The target is an N-acetyltransferase domain-containing protein: MDIQYKKLTVKELDTFIDMRIKQLREEGAQEEINLKPGLRDYYERHMANGTFVSWLAVDGNKIVGTSGISFVEKPPYFACPSGKMGLLSSMFTENEYRRLGIAKKLLANVVNEAKIYGCGTVQITASNMGVLLYTDFGFKKNNNFMQYKL

The starting design is an 86-residue minibinder: NKAEEFYDELEELYEAFEEADEDDYEEKFEAFHEKFSEAYDYYDDGYIDDEEEEEEFEKFLKAAALWYNEMADKIEDNSSDYYFDN

The site centres on a target helix bearing Leu132, Leu133, Thr135 and Asp136. It is flanked by the Arg99 to Gly101 loop, with Lys104 nearby, and by the Gly138 to Lys141 loop. The binder lays its second and third helices across this surface. All the structures and binding effects described here come from computation, and none has been measured.

## Mutant 1: Phe36Asn

Phe36Asn, in the binder's second helix, is predicted to bind far worse than the starting design. The phenylalanine rests against target Thr135 and Asp136, and a small, polar amide probably cannot replace that broad contact. The mutant cannot be placed reliably on the target, so its own contacts are unknown.

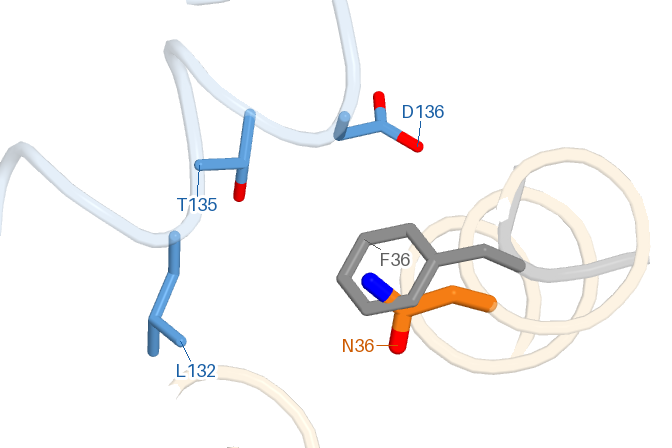
Phe36Asn near target Leu132, Thr135 and Asp136, with the old side chain gray, the new one orange and target residues blue. Each close-up shows one of several predicted models, with close polar atoms joined by dashes; a bond that most other predictions lack is treated as absent in the text.

## Mutant 2: Phe36Ile

With Phe36Ile, predicted binding is again far worse than at the start, and the binding mode is uncertain. Isoleucine is nonpolar, so hydrophobicity alone seems insufficient. Its short, β-branched shape may fail to cover target Thr135 and Asp136 as the ring does.

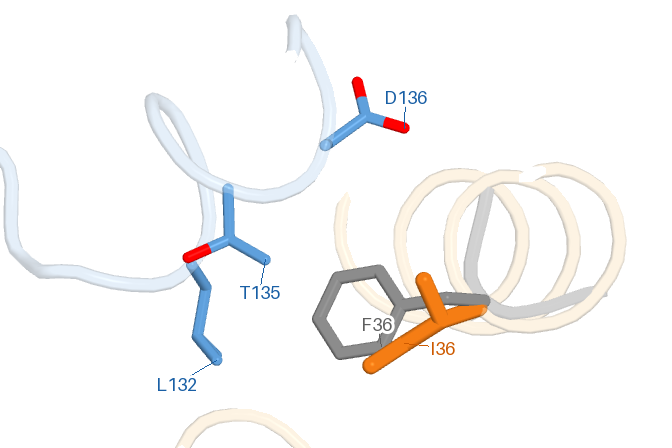
Phe36Ile, laid onto the earlier design's pose, beside target Leu132, Thr135 and Asp136.

## Mutant 3: Glu76Gln

Glu76Gln, in the binder's third helix, leaves predicted binding about the same and is not kept. The glutamate lies against target Lys140 and forms a salt bridge with it, whereas neutral glutamine only grazes the lysine. This ion pair apparently contributes little.

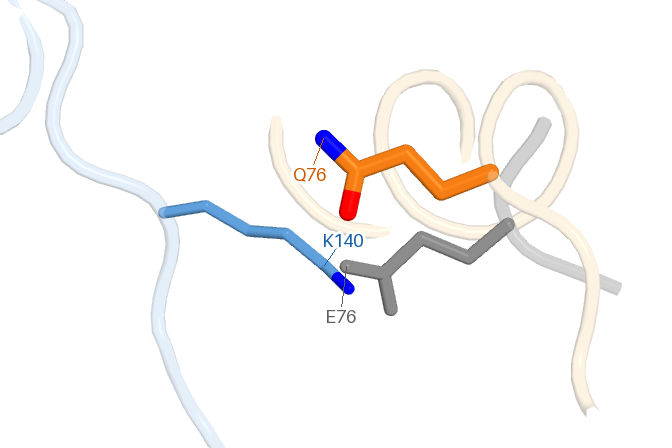
Glu76Gln beside target Lys140.

## Mutant 4: Tyr40His

The second-helix substitution Tyr40His is predicted to bind far worse than the starting design. Tyrosine spans target Leu132, Leu133 and Asp136, but no dependable arrangement emerges with histidine. A smaller, more polar ring is probably a poor cover for those leucines.

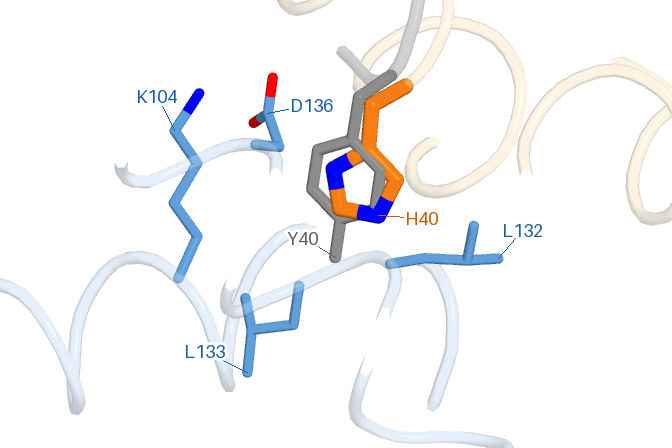
Tyr40His with target Lys104, Leu132, Leu133 and Asp136.

## Mutant 5: Phe36Leu

Phe36Leu is predicted to bind worse than the start, though the loss is smaller than with asparagine or isoleucine. Leucine may better approximate the ring's reach over target Thr135 and Asp136. That inference is tentative, because this mutant's placement is also unresolved.

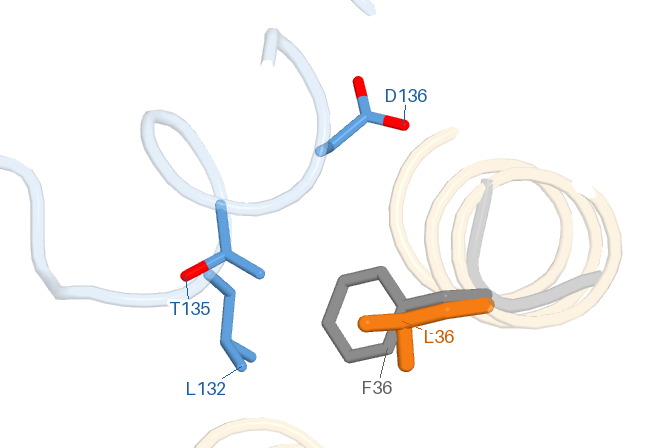
Phe36Leu, superposed on the earlier design's pose, near target Leu132, Thr135 and Asp136.

## Mutant 6: Asp41Ile

Asp41Ile, also in the second helix, makes predicted binding far worse. The aspartate forms a salt bridge with target Lys104 while sitting close to the like charge of target Asp136. Isoleucine removes both attraction and repulsion, and yields no trustworthy complex. The salt bridge, or at least a polar group here, seems to matter more than relief from repulsion.

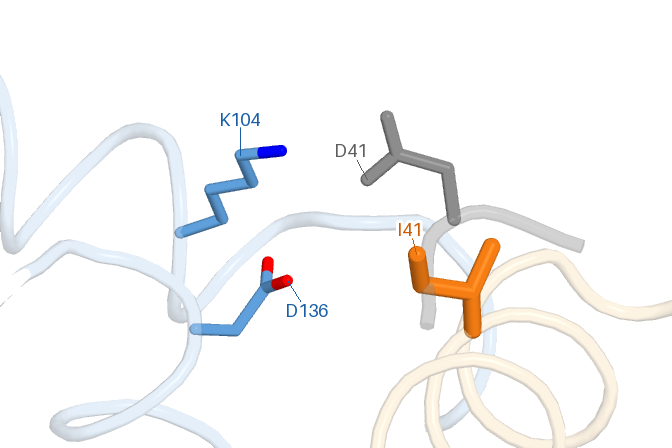
Asp41Ile near target Lys104 and Asp136.

## Mutant 7: Tyr68Val

Tyr68Val, in the third helix, is predicted to bind about as well as the starting design, which stays the best design so far. Tyrosine contacts target Thr135 and Gly138 and hydrogen-bonds to the backbone of Gly138 and Phe139. Valine retains only the Thr135 contact, suggesting that those hydrogen bonds bring little net benefit.

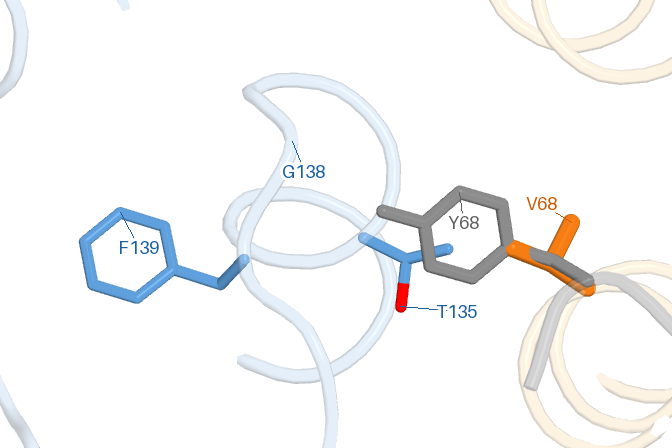
Tyr68Val with target Thr135, Gly138 and Phe139.

## Mutant 8: Tyr40Arg

For Tyr40Arg, the prediction is far worse binding than at the start, with no well-defined docking. Arginine is long, but it offers target Leu132 and Leu133 a flexible, charged side chain in place of a broad ring. Together with histidine, it suggests a need for tyrosine's nonpolar face.

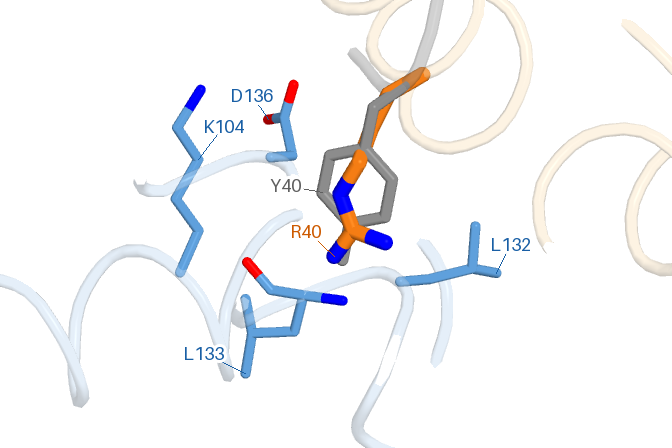
Tyr40Arg near target Lys104, Leu132, Leu133 and Asp136.

## Mutant 9: Asp45Phe

Asp45Phe, at the end of the second helix, leaves predicted binding essentially unchanged and is not carried forward. Aspartate only brushes target Arg99, Leu100 and Gly101. Phenylalanine settles against Gly101, and binder Gly46 gains a backbone hydrogen bond to Arg99.

Losses along the third helix may offset this. Binder Ala65 leaves target Thr135, binder Asn69 loses its hydrogen bond to the target's Lys141 backbone, and binder Glu76 loses its salt bridge with target Lys140.

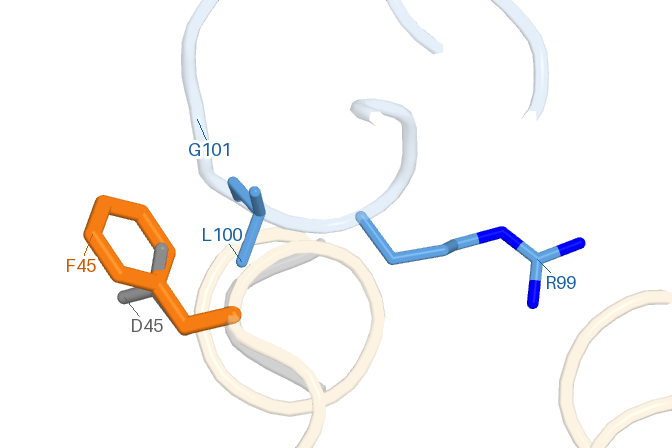
Asp45Phe beside target Arg99, Leu100 and Gly101.

## Mutant 10: Tyr43Leu

Tyr43Leu, in the second helix, is predicted to bind better and becomes the best design so far. Leucine lies against target Arg99, as tyrosine does, but binder Asp44 and Glu58 now form salt bridges with that arginine. The smaller side chain plausibly supports its aliphatic stem while leaving its charged tip room to meet the carboxylates.

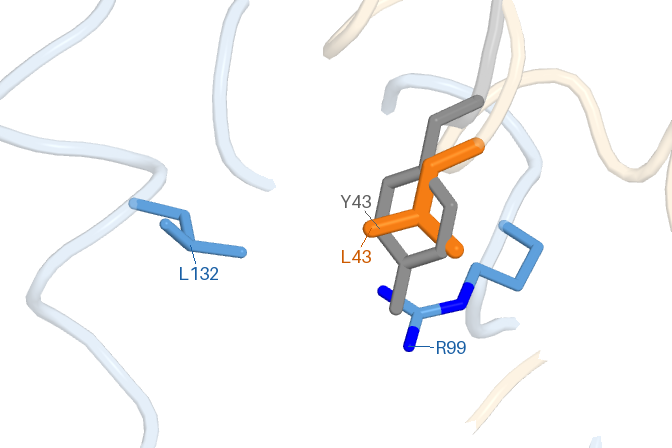
Tyr43Leu with target Arg99 and Leu132.

## Mutant 11: Tyr83Asp

Adding Tyr83Asp gives better predicted binding than Tyr43Leu alone, so Tyr43Leu+Tyr83Asp goes forward. Position 83 lies in the binder's C-terminal loop, where tyrosine makes no consistent target contact. Aspartate rests against target Tyr77, extending the interface, and its negative charge may suit nearby target Lys74.

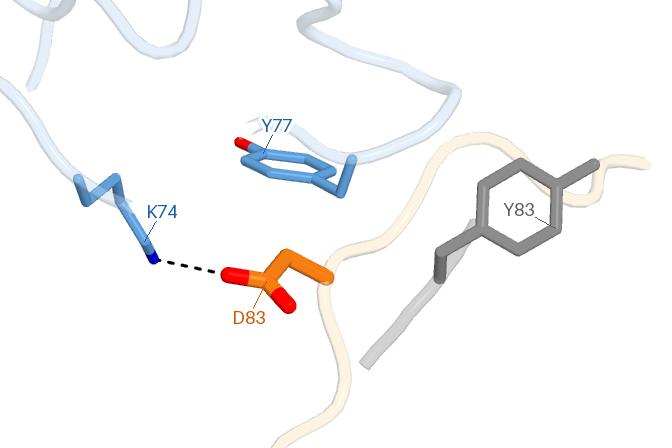
Tyr83Asp near target Lys74 and Tyr77, with the old binder laid onto the new pose.

## Mutant 12: Gly46Tyr

Gly46Tyr is predicted to bind far worse than the best design so far. The glycine sits in the loop after the second helix, just within reach of target Arg99. A bulky ring could crowd the arginine or disfavor a backbone shape that glycine allows, but the mutant's position is too uncertain to tell.

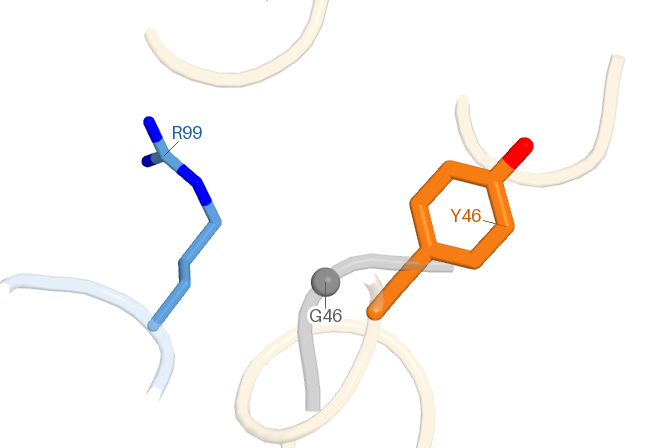
Gly46Tyr beside target Arg99.

## Mutant 13: Glu70Asp

Glu70Asp, in the third helix, makes no appreciable difference to predicted binding and is dropped. Neither side chain steadily engages the target. Elsewhere, binder Asp85 gains a salt bridge with target Lys74 and a contact with target Tyr77, while binder Glu76 loses its bridge to target Lys140. Nothing local explains these distant shifts.

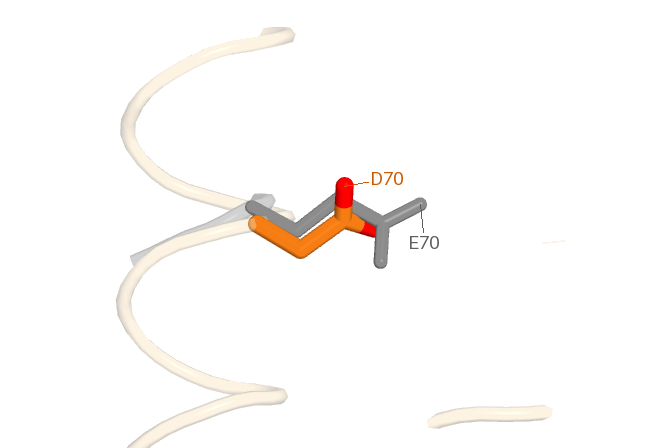
Glu70Asp, with no target residue close enough to be drawn.

## Mutant 14: Glu54Lys

The charge reversal Glu54Lys is predicted to bind far worse than the best design so far. This third-helix glutamate forms a salt bridge with target Arg99. Lysine would replace that attraction with repulsion, a likely reason the mutant finds no convincing seat on the target.

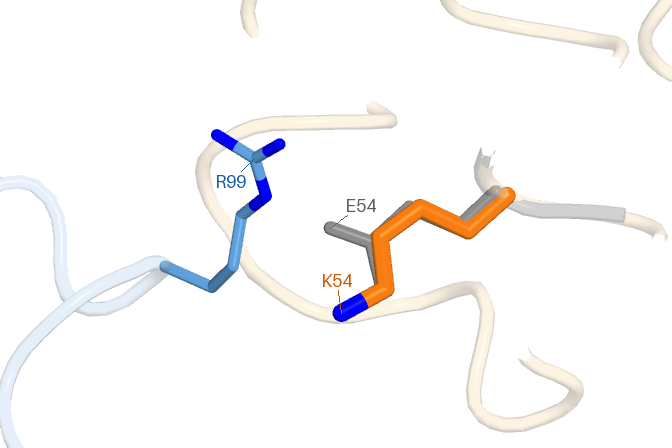
Glu54Lys, laid onto the earlier design's pose, beside target Arg99.

## Mutant 15: Asp45Leu

With Asp45Leu the binder is predicted to bind better, and the substitution joins Tyr43Leu+Tyr83Asp. Aspartate here only skims target Arg99, while leucine lightly touches target Leu100 and Gly101 as well. Such faint contacts hardly explain the gain. Shedding a charge beside the loop may help, but phenylalanine also does that without benefit, so side-chain shape or the substitutions already present may matter.

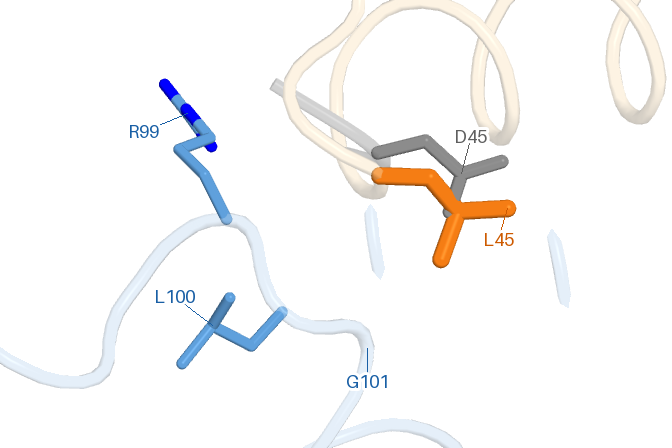
Asp45Leu near target Arg99, Leu100 and Gly101.

## Mutant 16: Asn69Gln

Asn69Gln, in the third helix, is predicted to bind worse than the best design so far and is not kept. Asparagine simply leans on target Lys141. The longer glutamine contacts target Lys140 and Lys141 and hydrogen-bonds to Thr135 and the backbone of Phe139 and Lys141.

However, binder His33 loses its hydrogen bond to the target backbone at Thr135, and binder Tyr68 loses those at Gly138 and Phe139. The new bonds appear to displace a more favorable arrangement.

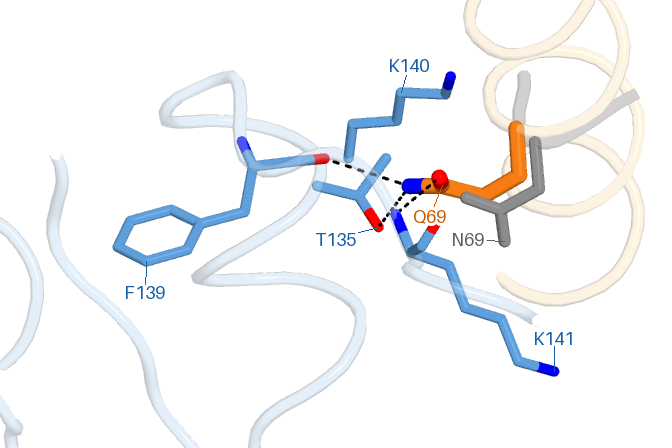
Asn69Gln with target Thr135, Phe139, Lys140 and Lys141.

## The final design

The best design overall is Tyr43Leu+Asp45Leu+Tyr83Asp, which is predicted to bind far better than the start: NKAEEFYDELEELYEAFEEADEDDYEEKFEAFHEKFSEAYDYLDLGYIDDEEEEEEFEKFLKAAALWYNEMADKIEDNSSDYDFDN

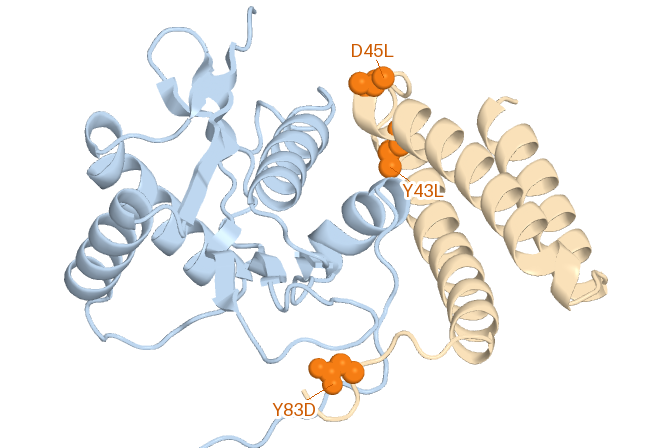
The final complex, with the target pale blue, the binder pale orange and the side chains of Tyr43Leu+Asp45Leu+Tyr83Asp as orange spheres.

## What this target wants

Over the target helix from Leu132 to Asp136, the predictions favor large aromatic side chains, Phe36 and Tyr40 on the binder, with binder Asp41 alongside to pair with target Lys104. Around target Arg99, they favor the binder's acidic Asp44, Glu54 and Glu58, leucines at 43 and 45, and glycine at 46. In the binder's tail they favor Asp83, which touches target Tyr77 and forms a salt bridge with target Lys74 in the confidently modelled final complex.

Binder positions 68 and 76 look more tolerant. The predictions argue against replacing the rings at 36 and 40 with smaller or charged groups, making 41 nonpolar, adding bulk at 46, placing a positive charge at 54, or lengthening 69 to gain hydrogen bonds at the expense of existing ones.